# Substitutions in an antibody Fv against a DUF4162 domain-containing protein

Target, a DUF4162 domain-containing protein from an unclassified Geomicrobium: MNNGQQVAYGSLQQIKAAYRSRTIRIKADFSLDYLLTLNGVIDVQEEAHETRVVVQTEAIVNAVFEALHNKGNVQLFAVEEPTLHDIFIDKAGSAHA

Starting Fv, with heavy (HC) and light (LC) chains each numbered sequentially: VH: EVQLVESGGGLVQPGGSLRLSCATSGYTFNNYGIHWMRQAPGKGLEWVAGIKIDKDFPSHNQRFMDRFTISVDKSTSTAYMQMNSLRAEDTAVYYCARKPPGIYYDDNHGLDVWGQGTLVTVSS VL: DIQMTQSPSSLSASVGDRVTITCRASQDIYSSLNWYQQKPGKAPKLLIYYASNLQSGVPSRFSGSGSGTDYTLTISSLQPEDFATYYCQQDLIWPYTFGQGTKVEIK

Predicted complex (target, then binder):
């Protein structure tokens, strides 16, 4: 659970959101917080060596890519999709409960 | 019932300042964006400023430079727009509207609820 | 900034007519396109969001379509209450931008 975030959604709504969202790993020599001006960018998380940009759906990934033009050097742009583990919940873990 | 009510408009001389208020009710204020639009007499709509409240991320239309600033008071569920160095061309009806969050519901929604507007007149 | 160009600027139509309004974006907006109706002295009212989704409470004679840079609002059978000005608006990225509006008048 992330600090201060609302976690109590219906299970169907949670599954839909997890399946549709994407995380983009970006390494660039300029600040990426302006990406919050894009509709569909949920979060911009700066880490030590890269920035993770969480977007609402795969359709927003292209908009993020276009928004990087003429801002500086981009060394990494990689899209992470939710895994089956993220969606189905590890059944071995559920069985242990 | 969801309501947005603008106030604070009026007559001001060029170079003056006004603060517009957008009082909201009927929904969870922090989960939505708030945006200000304006419409000059007989003209179309123009976006002025917006804020993603849960991210404390405000921004304004660069064409106005730094003359207009959006802010919020979460404790009163009210958004504000400070307007400085006003000019005759800023004469317009100013609307606030809310923007649903994408991650809590189906998709990107438009500006689904608008206030009735408040008139700002900058006399030359 | 993304420029939105509406066509036509105005049109005259009769009750029962099929009305089509187009909107072109200066770049791909990935279906991040909304349509609003505005009557004189009133705030705009959201009709269509994300190019084709009908806002709750809006009559089904309104529909939206399009992708990329080209979008269309259609009123399948114009009613007396539909005489208004219509705006398209992109909400892909700030600053949000609107088309110049299309005034639909009684013939």
């Amino acid at each position: 659970m992330n600090n201060g975030q609302q976690v109590a959604y219906g299970s169907l709504q949670q599954i839909k959101a997890a399946y549709r969202s994407r995380t983009i790993r970006i390494k660039a020599d300029f600040s990426l917080d302006y990406l919050l001006t894009l509709n569909g960018v949920i979060d911009v998380q700066e880490e030590a060596h890269e920035t993770r940009v969480v977007v609402q759906t795969e359709a927003i990934v292209n908009a993020v890519f276009e928004a990087l033009h003429n801002k500086g050097n981009v060394q990494l742009f990689a899209v992470e999709e939710p895994t089956l583990h993220d969606i189905f919940i590890d059944k071995a873990g559920s069985a242990h409960a | 019932e969801v309501q947005l009510v603008e106030s604070g408009g009026g007559l001001v001389q060029p170079g003056g300042s006004l603060r517009l208020s957008c009082a909201t009710s009927g929904y969870t204020f922090n989960n939505y964006g708030i945006h200000w639009m304006r419409q000059a007499p007989g003209k179309g709509l123009e976006w002025v400023a917006g804020i993603k409240i849960d991210k404390d991320f405000p921004s304004h239309n660069q064409r106005f430079m730094d003359r207009f600033t959006i802010s919020v008071d979460k404790s009163t569920s009210t958004a504000y727009m400070q307007m400085n160095s006003l000019r005759a061309e800023d004469t317009a009806v100013y609307y606030c509207a809310r923007k649903p969050p994408g991650i809590y519901y189906d998709d990107n929604h438009g500006l689904d609820v608008w206030g009735q507007g408040t008139l700002v007149t900058v006399s030359s | 900034d993304i420029q939105m160009t509406q066509s036509p600027s105005s049109l005259s139509a009769s009750v029962g007519d099929r009305v089509t309004i187009t909107c072109r974006a200066s770049q791909d907006i990935y279906s991040s396109l909304n349509w609003y109706q505005q009557k004189p002295g009133k705030a705009p009212k959201l009709l269509i969001y994300y190019a084709s989704n009908l806002q709750s409470g809006v009559p089904s004679r309104f529909s939206g379509s399009g992708s990329g840079t080209d979008y269309t609002l259609t009123i399948s059978s114009l009613q007396p209450e539909d005489f208004a000005t219509y705006y398209c608006q992109q909400d892909l990225i700030w600053p949000y931008t609107f088309g110049q509006g299309t005034k639909v008048e009684i013939k």

All structures and binding effects described here were predicted by computation, and none was measured.

## Variant 1: HC Y104->G, LC L92->P

HC Y104 had no steady target contact, whereas LC L92 rested against target L38 and shared a backbone hydrogen bond with target N39. With glycine and proline in their places, the variant was a far poorer predicted binder. No reliable complex emerged. Proline lacks a backbone NH and may have disrupted the bond to N39, although the glycine could also have contributed.

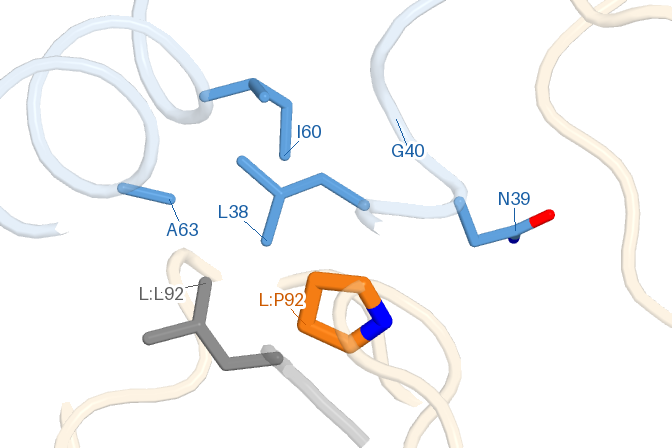
LC L92->P (old side chain gray, new orange) beside target L38 and N39 (blue). In every panel, a dashed line is a polar contact in that particular model; the text follows the consensus of the predictions, so the two can differ.

## Variant 2: HC D107->G, LC L92->R

HC D107 only grazed target Q56, and LC L92 met target L38 and N39. The calculation was essentially indifferent to the substitutions, so the starting design remained the baseline. The HC G107 backbone hydrogen-bonded to Q56, while LC R92 kept the backbone bond to N39 and reached target A63. Losses elsewhere, including the packing against L38, may have offset these gains.

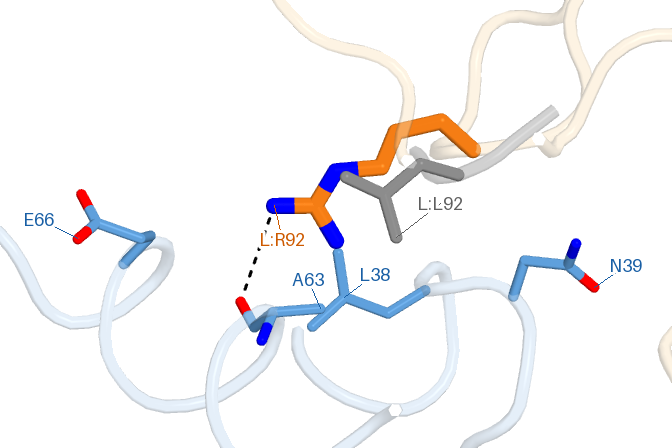
LC L92->R with target L38, N39 and A63.

## Variant 3: HC K52->R, HC K55->G, LC I93->G

In CDR-H2, HC K52 hydrogen-bonded to the backbone of target L36 and V41, and HC K55 formed a salt bridge with target D43. LC I93 lay against target T37 and L38. The calculation strongly disfavored the variant and could not place it reliably. The glycines plausibly cost both the salt bridge and the packing, but no substitution was tested separately.

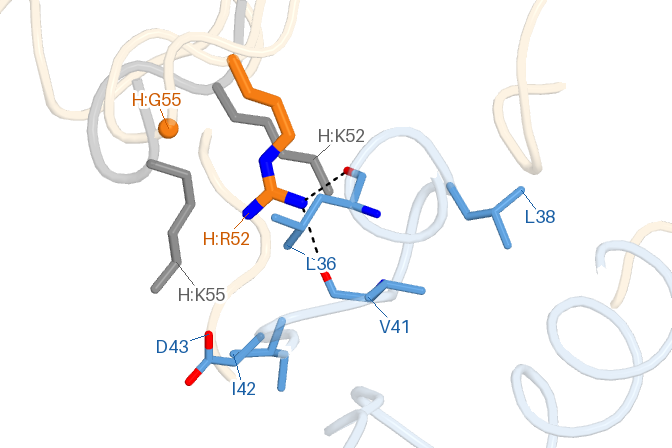
HC K52->R and K55->G near target L36, V41 and D43.

## Variant 4: HC F57->Q, LC Y30->L

HC F57 covered target L36 and T37, and LC Y30 leaned on the target helix at N62 and A63. Replacing both rings gave a much poorer predicted binder. Its position was uncertain, suggesting that at least one aromatic surface had helped seat the antibody.

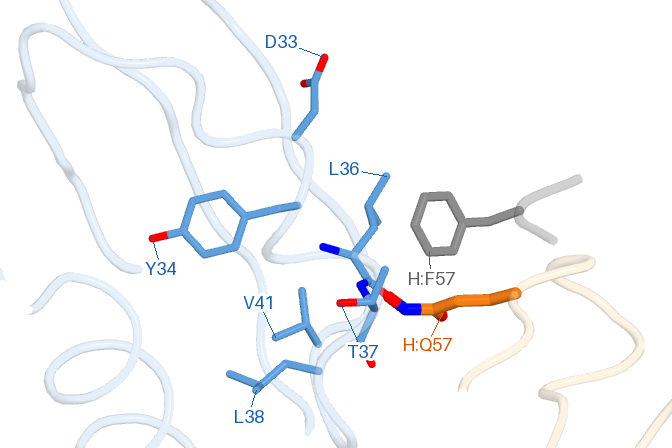
HC F57->Q beside target L36 and T37.

## Variant 5: HC D107->G, HC N108->Y

In CDR-H3, HC D107 brushed target Q56 and HC N108 hydrogen-bonded to target N39. This pair of substitutions was strongly favored by the calculation, and the variant became the baseline. HC Y108 spread over target N39, G40 and Q56 and hydrogen-bonded to T57, while the HC G107 backbone bonded to Q56. Since that glycine had brought no net gain in variant 2, the tyrosine may have mattered more, though neither was isolated.

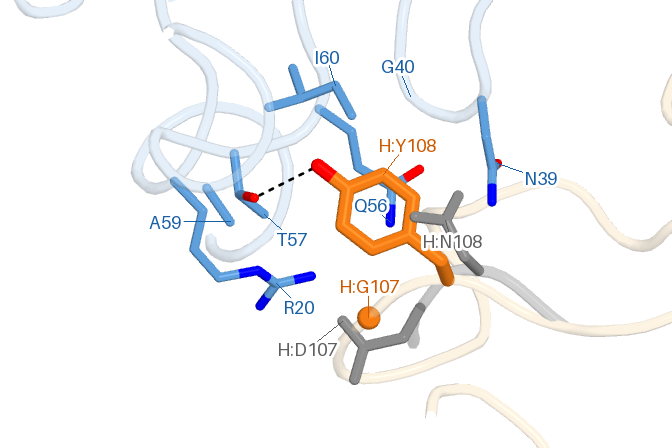
HC N108->Y and D107->G with target N39, G40, Q56 and T57.

## Variant 6: HC Y108->W, LC L92->F

Larger aromatics replaced HC Y108, the partner of target T57, and LC L92, which lay on target L38. The result was a poorer predicted binder than the new baseline. HC W108 reached target I60 but lost Q56 and the T57 bond, while LC F92 added contact with target A63. The extra nonpolar surface apparently did not repay the lost polar interactions.

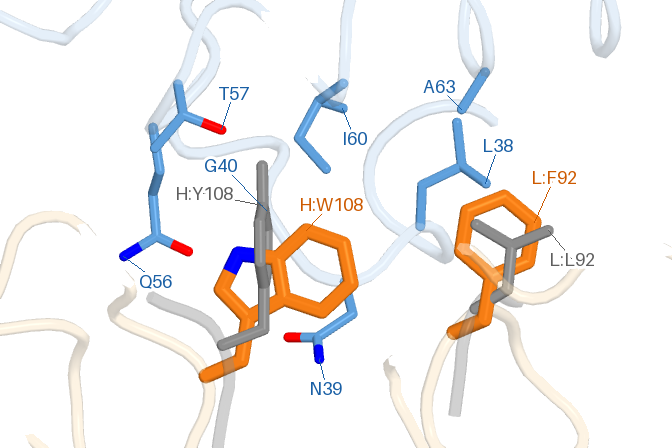
HC Y108->W and LC L92->F with target L38, T57, I60 and A63.

## Variant 7: HC K52->R, LC S31->N

In the baseline, HC K52 bonded to the backbone of target L36, L38 and V41, and LC S31 made no lasting contact. The calculation favored this variant, and both substitutions were carried forward. HC R52 bonded to the backbone of target L36, V41 and I42, LC N31 still had no steady partner, and HC D106 gained a salt bridge with target R20. Arginine's broad guanidinium group probably suited the row of backbone carbonyls, which would point to the glycines as the trouble in variant 3.

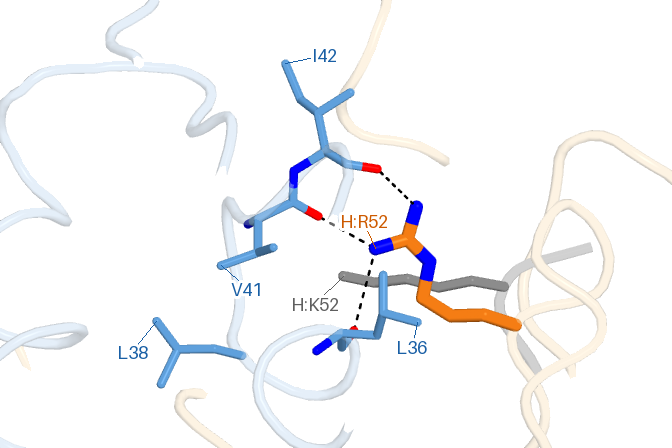
HC K52->R beside target L36, L38, V41 and I42.

## Variant 8: HC D54->N, HC G102->S, LC S32->N

HC D54 had no stable target contact, HC G102 skimmed target Q56, and LC S32 hydrogen-bonded to target N39. The variant was a better predicted binder and became the baseline. HC S102 nestled against target G40 and Q56 and bonded to the G40 backbone. LC N32 kept the N39 bond, and HC N54 remained unengaged. The serine may have steadied CDR-H3, since HC I103 gained a backbone bond to Q56 and HC Y104 reached target Y19 and S21.

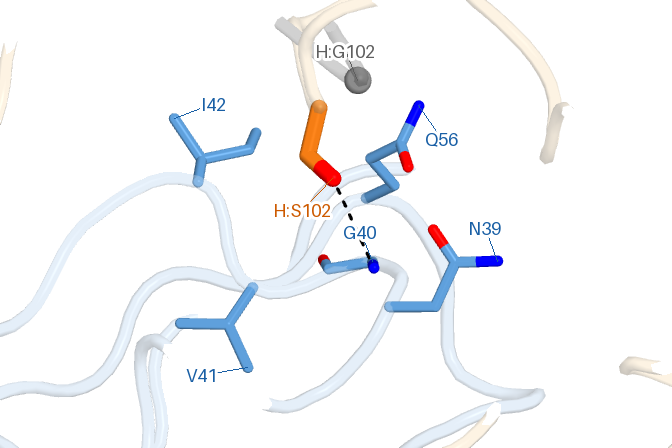
HC G102->S with target G40 and Q56.

## Variant 9: HC K99->N, HC S102->A

HC K99 lightly touched target N39, and HC S102 bonded to the target G40 backbone. Their replacement was strongly disfavored by the calculation. HC A102 preserved the packing but not the hydrogen bond, and HC N99 made no steady contact. This suggested a role for the serine hydroxyl, although the lysine might also have supported the loop.

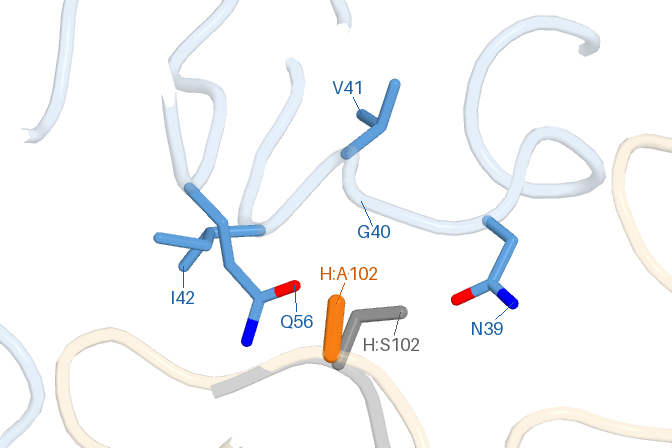
HC S102->A beside target G40 and Q56.

## Variant 10: HC K55->Y, HC Y105->Q

HC K55 paired with target D43, while HC Y105 lay against target Y19, K91 and A95. A far poorer predicted binder resulted. HC Y55 bonded to the target I42 backbone but could form no salt bridge, and HC Q105 made only glancing contacts. The new bond probably could not replace the lost charge pairing and aromatic packing.

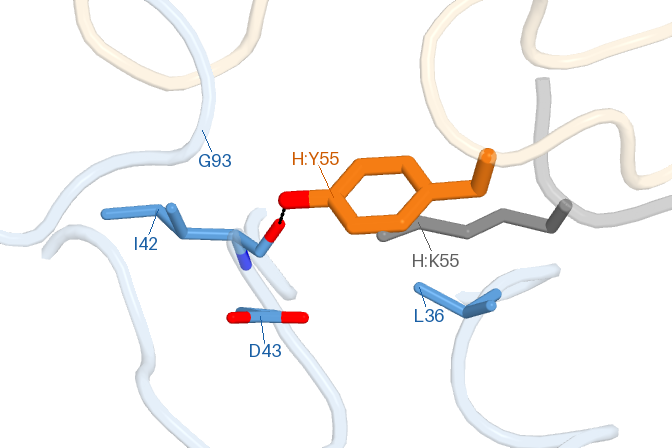
HC K55->Y with target L36, I42 and D43.

## Variant 11: HC K99->R, HC S102->T, LC I93->E

HC K99 grazed target N39, HC S102 bonded to target G40, and LC I93 covered target T37 and L38. The calculation heavily disfavored the combination. Although HC R99 gained a bond to N39, HC T102 lost the one to G40, and LC E93 scarcely met the target. Threonine's methyl group may have misaligned its hydroxyl, and glutamate was probably ill suited to nonpolar L38.

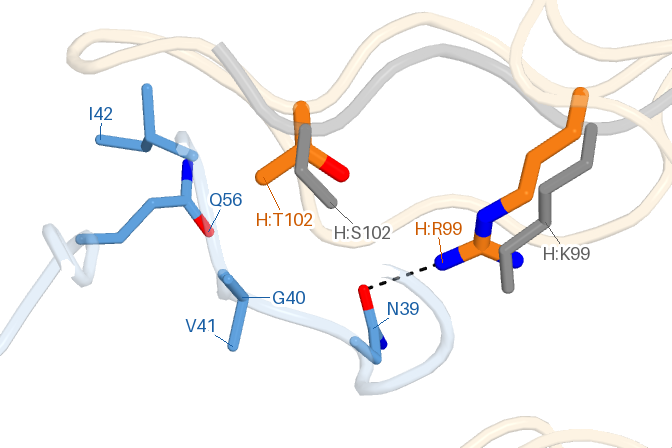
HC S102->T and K99->R near target N39, G40 and I42.

## Variant 12: HC K99->L, HC Y105->G, HC Y108->T

HC K99 brushed target N39, HC Y105 met target Y19, K91 and A95, and HC Y108 spanned target N39, G40, T57 and I60. This variant was a much poorer predicted binder. HC L99 had no steady contact, HC G105 made only a backbone bond to target Q56, and HC T108 touched only N39. Loss of the broad tyrosine surfaces was a likely cause.

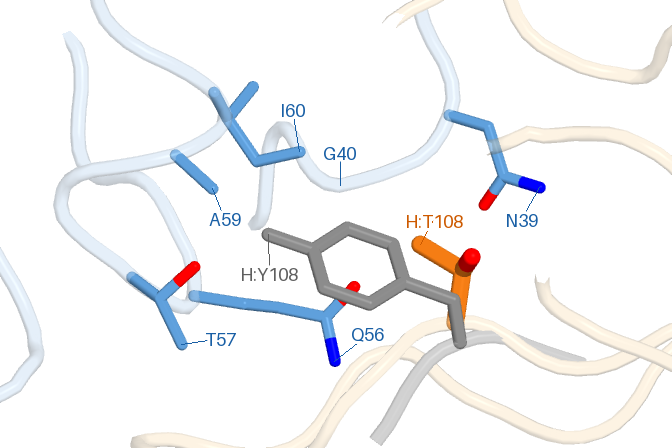
HC Y108->T with target N39, G40, T57 and I60.

## Variant 13: HC F57->M, HC Y104->E

HC F57 rested on target D33, L36 and T37, and HC Y104 now sat among target Y19, S21, I42, V54 and K91. The substitutions were strongly disfavored by the calculation. HC M57 retained L36 and T37, but HC E104 merely grazed target Q56, and neighboring CDR-H3 contacts disappeared. A carboxylate was probably a poor match for the partly hydrophobic site that had held the ring.

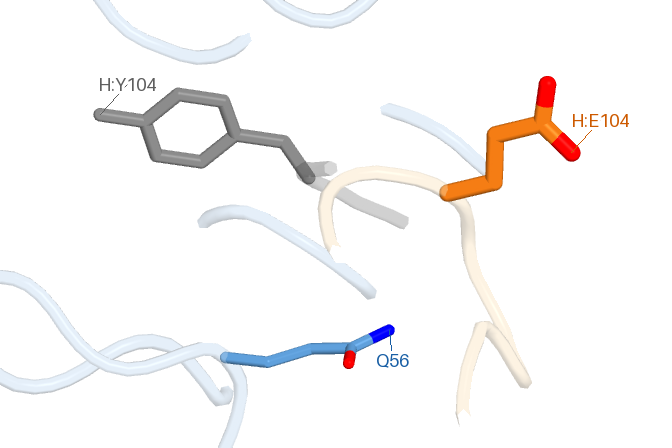
HC Y104->E near target Q56, with the old binder superimposed on the new pose.

## Variant 14: HC K55->G, HC F57->N, HC Y104->P

HC K55 paired with target D43, HC F57 covered target D33, L36 and T37, and HC Y104 filled the site around target Y19 and V54. Changing all three produced a far poorer predicted binder. HC G55 lost contact, HC N57 hardly reached the target, and HC P104 kept only target Y19 and I42. The smaller residues presumably weakened both loops' hold at once.

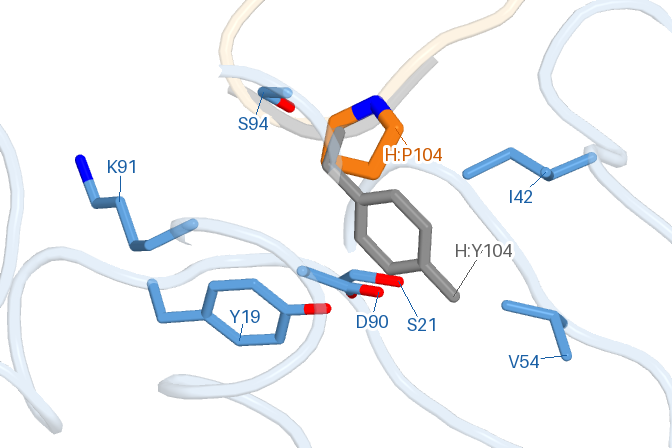
HC Y104->P with target Y19, S21, I42, V54 and K91.

## Variant 15: HC K55->E, HC Y108->H, LC D91->L

HC K55, HC Y108 and LC D91 made polar interactions with target D43, T57 and N39, respectively. The calculation strongly disfavored their replacement. All three interactions vanished. HC E55 likely repelled D43, the smaller HC H108 made only faint contact, and the LC L91 side chain could not hydrogen-bond.

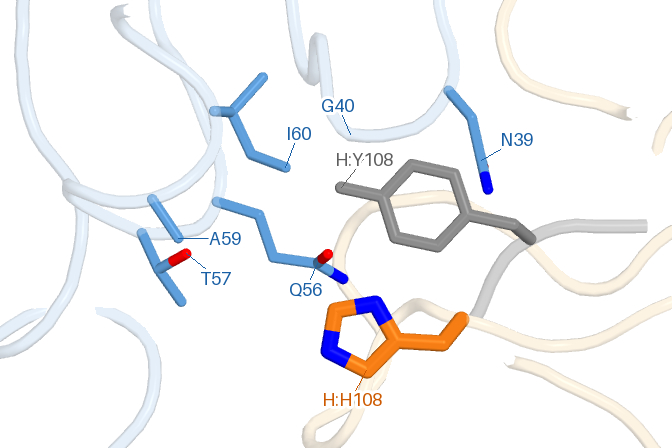
HC Y108->H beside target N39, Q56 and T57.

## Variant 16: HC R52->F, HC F57->V

HC R52 bonded to the backbone of target L36, V41 and I42, while HC F57 lay on target D33, L36 and T37. The variant was a much poorer predicted binder, with no dependable model of its complex. Phenylalanine's lack of side-chain donors and valine's short reach may together have loosened CDR-H2.

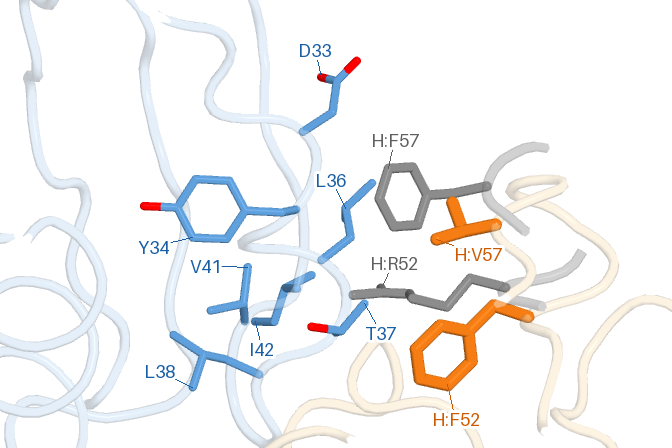
HC R52->F and F57->V with target L36, T37, V41 and I42.

## The resulting design

Variant 8 was the best overall and a far better predicted binder than the starting Fv, with a confidently modelled interface. It carried HC K52->R, D54->N, G102->S, D107->G and N108->Y, together with LC S31->N and S32->N.

Final sequence: VH: EVQLVESGGGLVQPGGSLRLSCATSGYTFNNYGIHWMRQAPGKGLEWVAGIRINKDFPSHNQRFMDRFTISVDKSTSTAYMQMNSLRAEDTAVYYCARKPPSIYYDGYHGLDVWGQGTLVTVSS VL: DIQMTQSPSSLSASVGDRVTITCRASQDIYNNLNWYQQKPGKAPKLLIYYASNLQSGVPSRFSGSGSGTDYTLTISSLQPEDFATYYCQQDLIWPYTFGQGTKVEIK

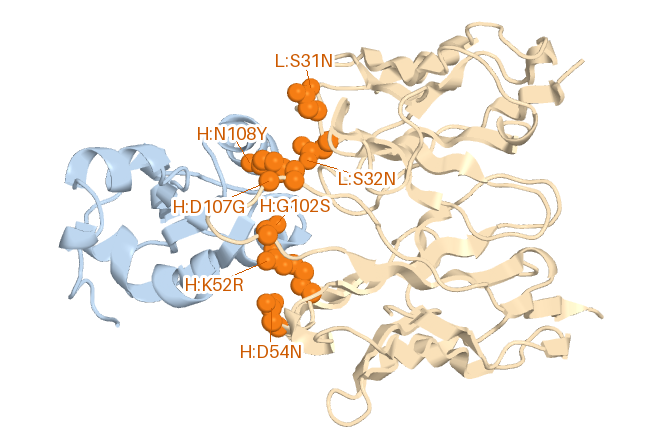
The final complex, with the target pale blue, the binder pale orange and the substituted side chains as orange spheres.

## What the predictions favored

The predictions favored a binder that surrounded target L36 to D43 with hydrogen bonds and flanked them with aromatic rings. In CDR-H2, this meant arginine at HC 52 for the target backbone, lysine at HC 55 for D43, and phenylalanine at HC 57. In CDR-H3, it meant serine at HC 102 for target G40, glycine at HC 107 beside target Q56, and tyrosines at HC 104, 105 and 108. Polar side chains at LC 32 and 91 held target N39, while LC L92, I93 and W94 lined target T37 to N39 and LC Y30 met the nearby helix.

Disfavored variants stripped away aromatic rings, removed the positive charge facing D43, altered HC S102, put glutamate at packing positions, or placed proline at LC 92. Because substitutions always came in groups, these preferences were inferred from combinations, and each single position's share remained uncertain.